A minibinder against an Achromobacter type-4 uracil-DNA glycosylase

The surface this binder covers on the type-4 uracil-DNA glycosylase from Achromobacter is mostly helical. Two stretches, far apart in sequence, bring together alanines, a methionine, leucines and a tryptophan, with polar and positively charged side chains alongside.

The target sequence: MAEAVKDANLEQLAAQVVACAACGLCKGRRHAVVGQGAQPTRWLVVGEAPGEQEDRQGQPFVGRSGQLLDAMLAAVGMSRERDVFITNVIKCRPPGNRNPKPEEIAACSPYLMRQIALLKPERILVLGRFAAQTLLGTDATIGNLRGRVHHLKTDEGVQIPVIVSYHPAYLLRSPSEKARAWQDLKLAAREL

The starting binder, 63 residues long: DKAKKLLTFKMDVIEGMMLELLRKARSGEVDMSEERIRDLEIRIRRHQRLMRRLRRKGILVPR

This is the structural model for those sequences.
Amino acid sequence: MAEAVKDANLEQLAAQVVACAACGLCKGRRHAVVGQGAQPTRWLVVGEAPGEQEDRQGQPFVGRSGQLLDAMLAAVGMSRERDVFITNVIKCRPPGNRNPKPEEIAACSPYLMRQIALLKPERILVLGRFAAQTLLGTDATIGNLRGRVHHLKTDEGVQIPVIVSYHPAYLLRSPSEKARAWQDLKLAAREL
Amino acid sequence: DKAKKLLTFKMDVIEGMMLELLRKARSGEVDMSEERIRDLEIRIRRHQRLMRRLRRKGILVPR
């Protein structure tokens, strides 16, 4: 059966994402955006979906939001070159940057779960409402989820700490909220 | 460059922290005299002016 996702290594998984037609988003995207970063990695950073620049380049967080994310990580001594792997829940850009539909999330989420299993990060920083809700299986708001440590239990029974914060695109529109994001970054950087 | 973006982030964080403190003081969530509230308002404006100056000089990322 085609659920070879759970048997894939990272190279095979990337190829599956590039070839994926499990939802209709492949029709409108230019490049699938699998993820990018350190391997082995300390942190996994999970955003929501590729935007315009990410779609054009095939890499996560390369537009203005990504530049802010790099500055945020640098503020706690982390970088995508050495310490962090970056990905999204959704690997293909939705038309017009709309929010993904539930069936699109359901079709794409197995890739994220496999990436978590393969990368084995020390912790996950999840950015944005639907990313946090998807990963944690909740409908709670960012305001209720941020500021504390959650846990994701893998199929192997390992507990991975999860920190929730605002998406950088939101922070670009609401710069004063960067103070709260800073608290979340400090929490993520603590000994857990 | 990376240094400019990092500095911009940190200066935005400082502004946000001061604005949150002001909000708490005005709501009574934090006990602060009217004199200290006025002083805080002055510090916020001074910080915002500094940020504008630094943006004009190319030291911070444009808003």

All structures and binding outcomes here are computational estimates, and none has been measured.

The binder meets the target with its first helix. Binder F9 lies against target M72, A75, K178, W182 and L185. On either side of it, binder L6 rests on target A74 and A75, and binder V13 on target K178, A179 and W182. Salt bridges join binder D12 to target K178 and binder E20 to target R180. Binder K5 leans on target Q67, while binder R23 sits near the like charge of R180. Each trial makes one or more swaps in the running best, which at first is the starting binder.

Trial 1 tests V13F, and the predicted verdict is strongly detrimental. The binder's valine fits against target K178, A179 and W182, whereas the phenylalanine variant has no reliable placement on the target. A ring might seem a good partner for tryptophan, but there is probably too little room for one here.

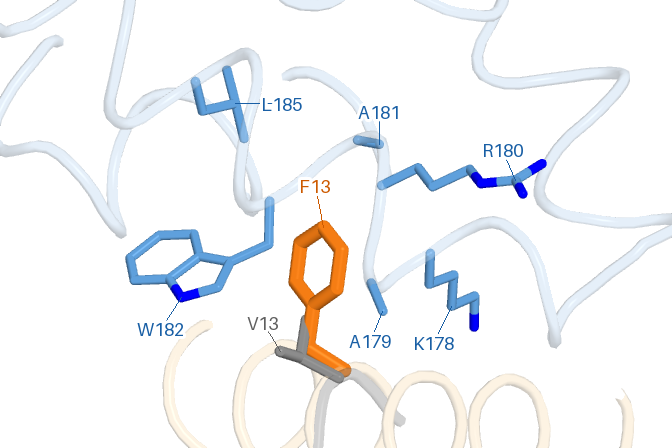
V13F beside target K178, A179 and W182, with the old side chain in gray, the new one in orange and target residues in blue. Throughout, dashed lines are the polar contacts of just the one model drawn; a bond that most other predictions lack is treated as absent in the text.

In trial 2, the E20W variant is predicted to recognize the target far more poorly. The binder's glutamate pairs with target R180, and with tryptophan no dependable complex emerges. An indole can stack on arginine, but here it apparently cannot replace the negative charge, or its bulk gets in the way.

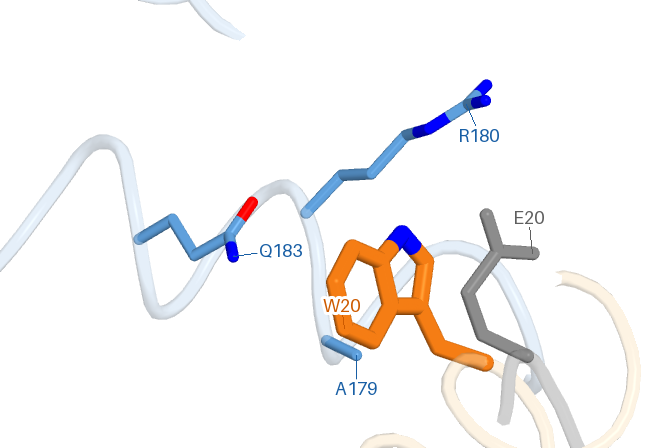
E20W with target A179, R180 and Q183.

Trial 3 makes F9H, and the complex is expected to be much looser than with the running best. Binder F9 occupies the largely nonpolar patch around target M72, W182 and L185. Histidine keeps a ring but is smaller and more polar, so burying it plausibly costs more and returns less. Its own contacts remain uncertain.

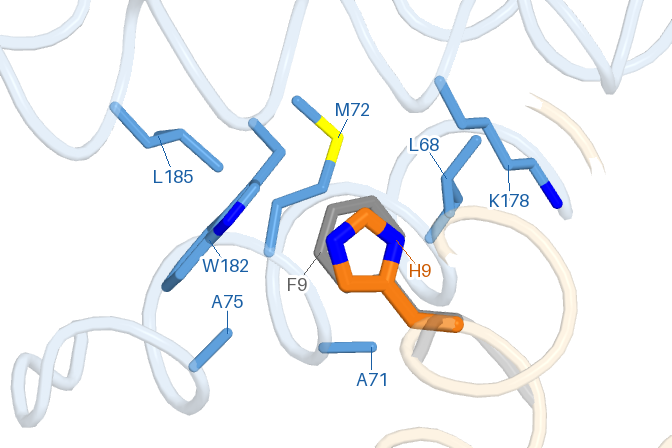
F9H, laid onto the earlier design's pose, among target M72, A75, K178, W182 and L185.

As for D12E in trial 4, this binder is predicted to hold the target far more loosely. The aspartate both lies against target K178 and pairs with its charge, while the glutamate variant finds no convincing position. Since the charge is unchanged, the likely lesson is geometric: one extra methylene can put a carboxylate in the wrong place.

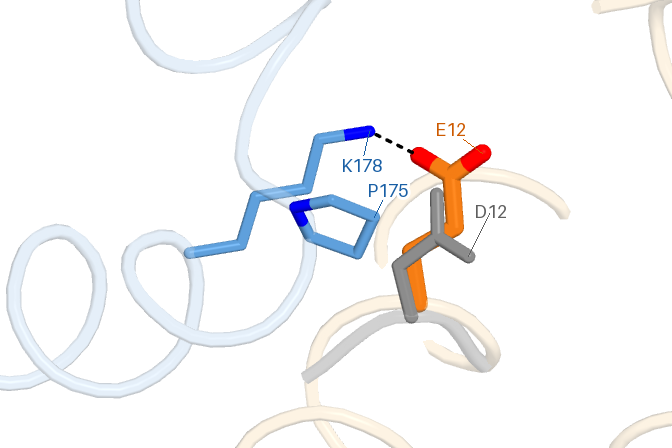
D12E next to target P175 and K178.

In trial 5, the L6F variant is computed to bind much less tightly than the running best. Binder L6 covers target A74 and A75, and where the new ring would sit is unresolved. Alanines let a neighboring helix come close, so a larger, more rigid side chain may push the two apart.

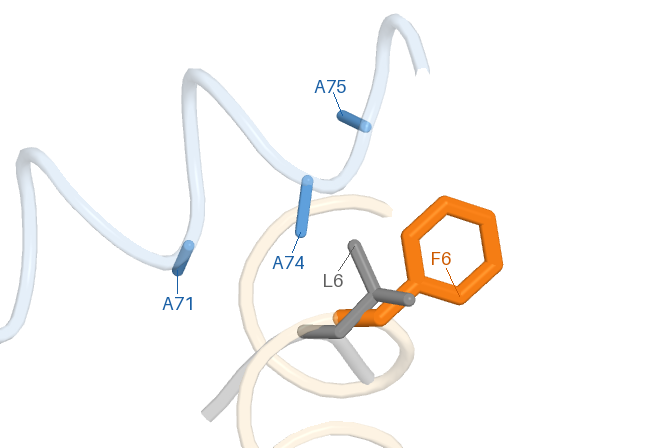
L6F with target A71, A74 and A75.

In trial 6, K5E/V13I/E20Y renders the binder far less sticky toward the target in the prediction. The swaps reverse a charge beside target Q67, add bulk against target A179 and W182, and remove the acid that pairs with target R180. No trustworthy complex results, and the loss cannot be assigned to any one swap.

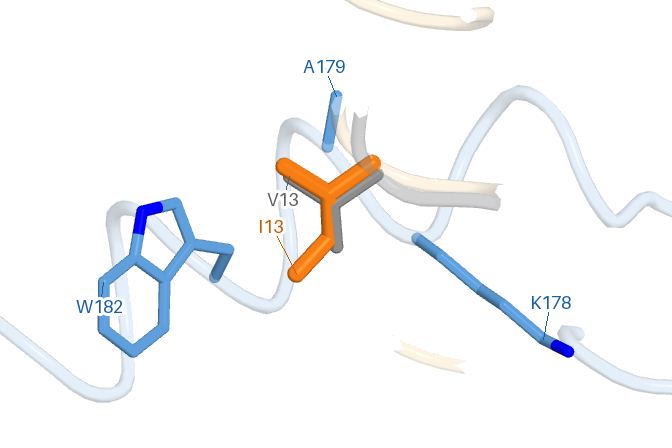
V13I with target K178, A179 and W182.

Trial 7 tests D12T, and the computed effect is severely harmful. Threonine is short and polar, but it cannot form the aspartate's salt bridge with target K178, and the variant's position is uncertain. Taken with D12E, this suggests that binder position 12 needs both the charge and the short reach.

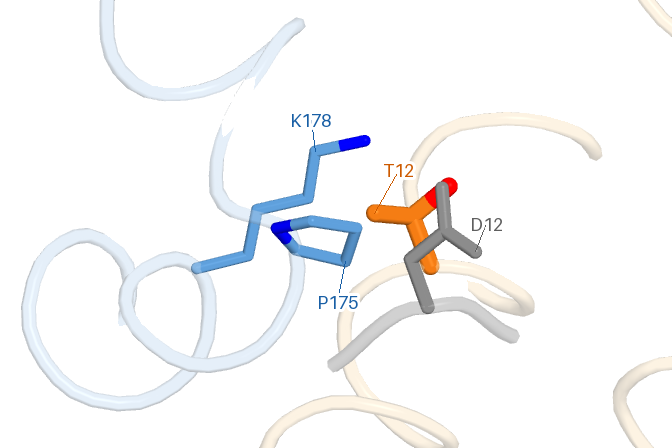
D12T beside target P175 and K178.

In trial 8, with L6M/L19T/R63A, predicted recognition of the target is much poorer. Beforehand, binder L6 sits on target A74 and A75, binder L19 only grazes target S176, and binder R63, in the terminal loop, has no lasting contact. Afterward the binder cannot be placed with confidence. Losing leucine's branched shape at position 6 is a possible cause, but the swaps are not separated.

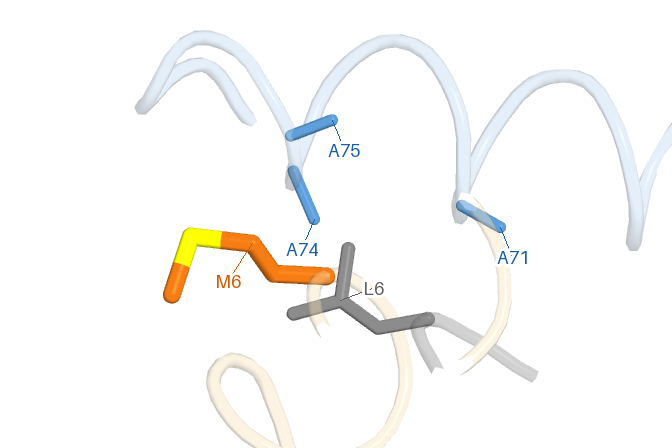
L6M near target A71, A74 and A75.

Trial 9 makes G16Y, and the modelled complex is far looser than with the running best. The binder's glycine, on the interface helix, just brushes target S176 and A179. Such light contact can look like a gap waiting to be filled. The tyrosine variant has no settled placement, however, which suggests that the chains pass too close for a large ring.

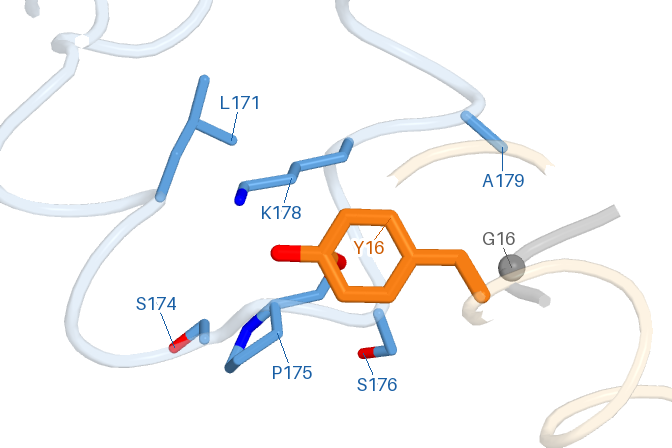
G16Y with target P175, S176, K178 and A179.

With F9I in trial 10, the binder is expected to grip the target much more weakly. Isoleucine is hydrophobic, yet no reliable contacts replace those of phenylalanine with target M72, W182 and their neighbors. Histidine offers a ring and isoleucine a nonpolar surface, and this patch seems to need both in one side chain.

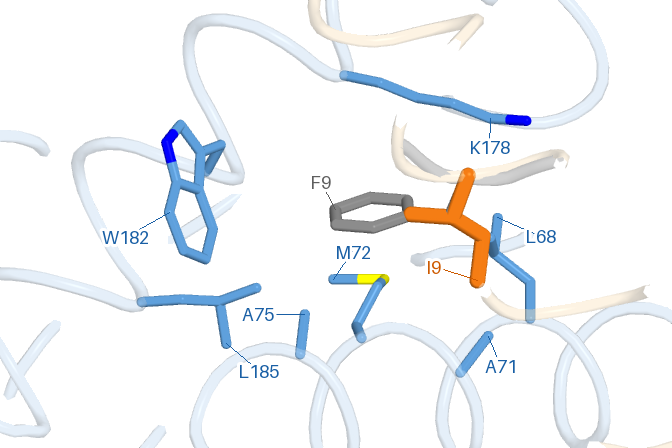
F9I, laid onto the earlier design's pose, with target M72, A75, W182 and L185.

In trial 11, the M17E variant is predicted to bind more tightly than the running best. The methionine, on the binder's first helix, makes only glancing contact with target A179. Glutamate keeps this and lightly reaches target W182 and Q183. An acid may suit a partly exposed position near a positively charged stretch, but no new salt bridge appears, so the contacts explain little of the gain. M17E is carried forward.

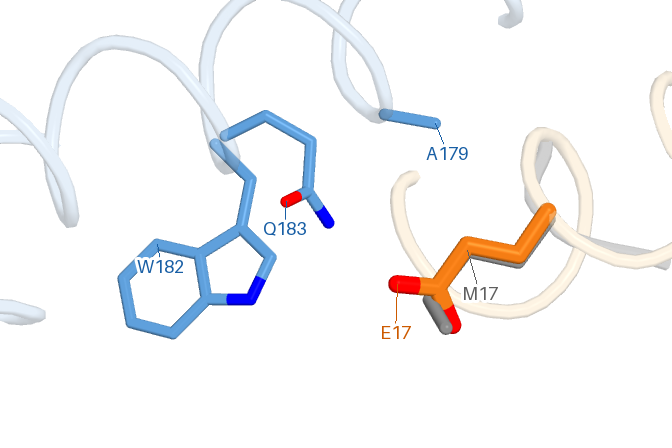
M17E beside target A179, W182 and Q183.

In trial 12, L6M/D12L/E20Q leaves the binder with far lower predicted affinity than the running best. It alters the side chain on target A74 and A75 and neutralizes the partners of both target K178 and R180, and no credible complex remains. Losing two salt bridges is a reasonable explanation, though the share of each swap is unknown.

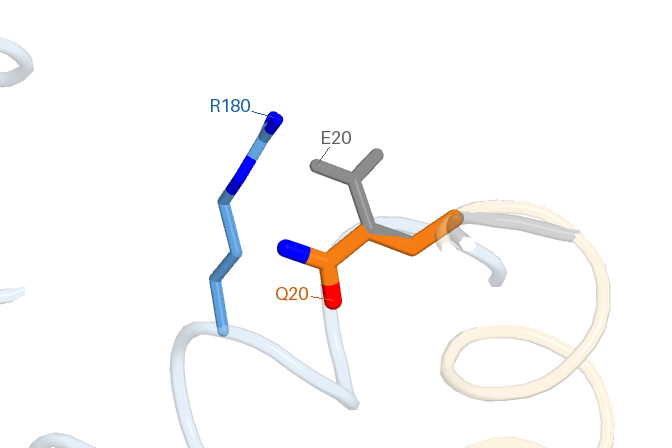
E20Q, laid onto the earlier design's pose, with target R180.

Trial 13 makes K5N, and the complex is expected to be tighter than with the running best. The lysine, early in the binder's first helix, lies against target Q67, while asparagine only skims Q67 and A71. Lighter contact does not itself explain an improvement. Perhaps it helps to shed a long, flexible, positively charged side chain at this edge. K5N joins M17E in the running best.

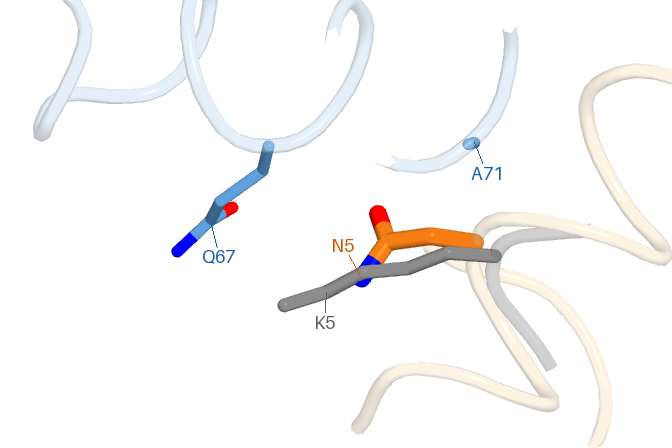
K5N with target Q67 and A71.

In trial 14, the N5H/E15F/R55M variant shows better predicted recognition of the target. Histidine rests more fully on target Q67 than asparagine does. At binder position 15, glutamate has no stable contact, whereas phenylalanine lies on target S176. Position 55, on the binder's second helix, makes no persistent contact before or after. Elsewhere, binder D12 gains contact with target P175, and binder R63 comes near the like charge of target K178. Added packing may account for the gain, but no single swap can be credited. All three are kept.

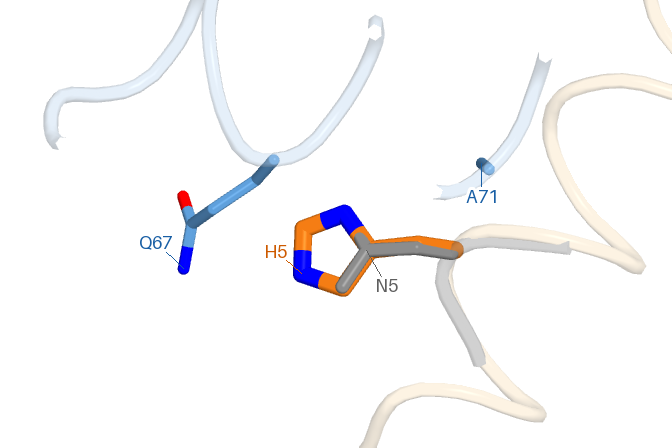
N5H next to target Q67 and A71.

In trial 15, the D1E/D12P/E17Y variant is computed to bind far less tightly than the running best. Binder D1, in a loop, has no regular partner, but binder D12 engages target P175 and K178, and binder E17 grazes target A179 and W182. The variant's contacts cannot be established. Proline removes the salt bridge and tends to disrupt a helix, while tyrosine adds bulk, so either or both may be responsible.

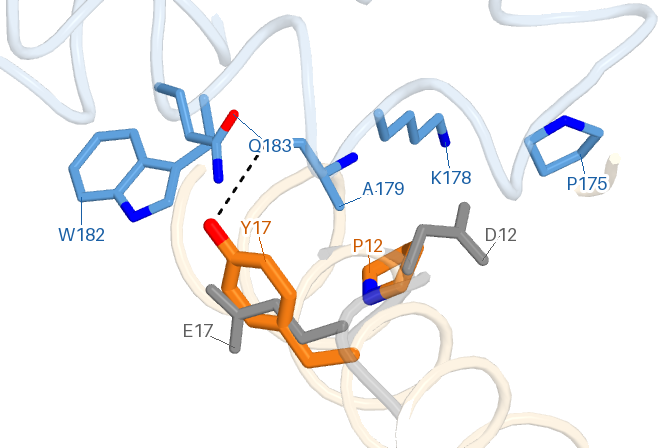
E17Y and D12P with target P175, K178, A179, W182 and Q183.

The best design overall comes from trial 14 and carries K5H/E15F/M17E/R55M relative to the start. It is predicted to bind far better than the starting binder, and its interface is modelled with confidence.

Its sequence: DKAKHLLTFKMDVIFGEMLELLRKARSGEVDMSEERIRDLEIRIRRHQRLMRRLMRKGILVPR

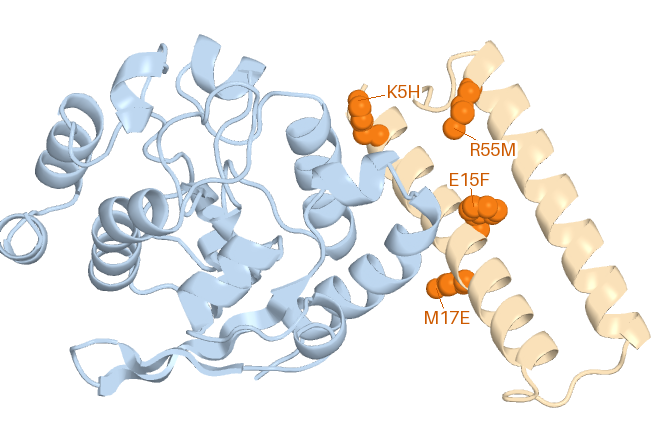
The whole final complex, with the target in pale blue, the binder in pale orange and the side chains of K5H/E15F/M17E/R55M as orange spheres.

The predictions favor a binder helix with a closely fitted nonpolar center: phenylalanine at position 9 against target M72, W182 and L185, flanked by leucine at 6 and a compact valine at 13. They also favor two acids, a short aspartate at 12 for target K178 and a glutamate at 20 for target R180.

The predicted gains come from around this center. Glutamate is preferred to methionine at binder position 17 and asparagine to lysine at 5, while histidine at 5 and phenylalanine at 15 are supported only as a set with methionine at 55. The changes to avoid are large rings at 6, 13, 16 or 20, a polar or nonaromatic replacement at 9, and any change to the charge or reach of the aspartate at 12.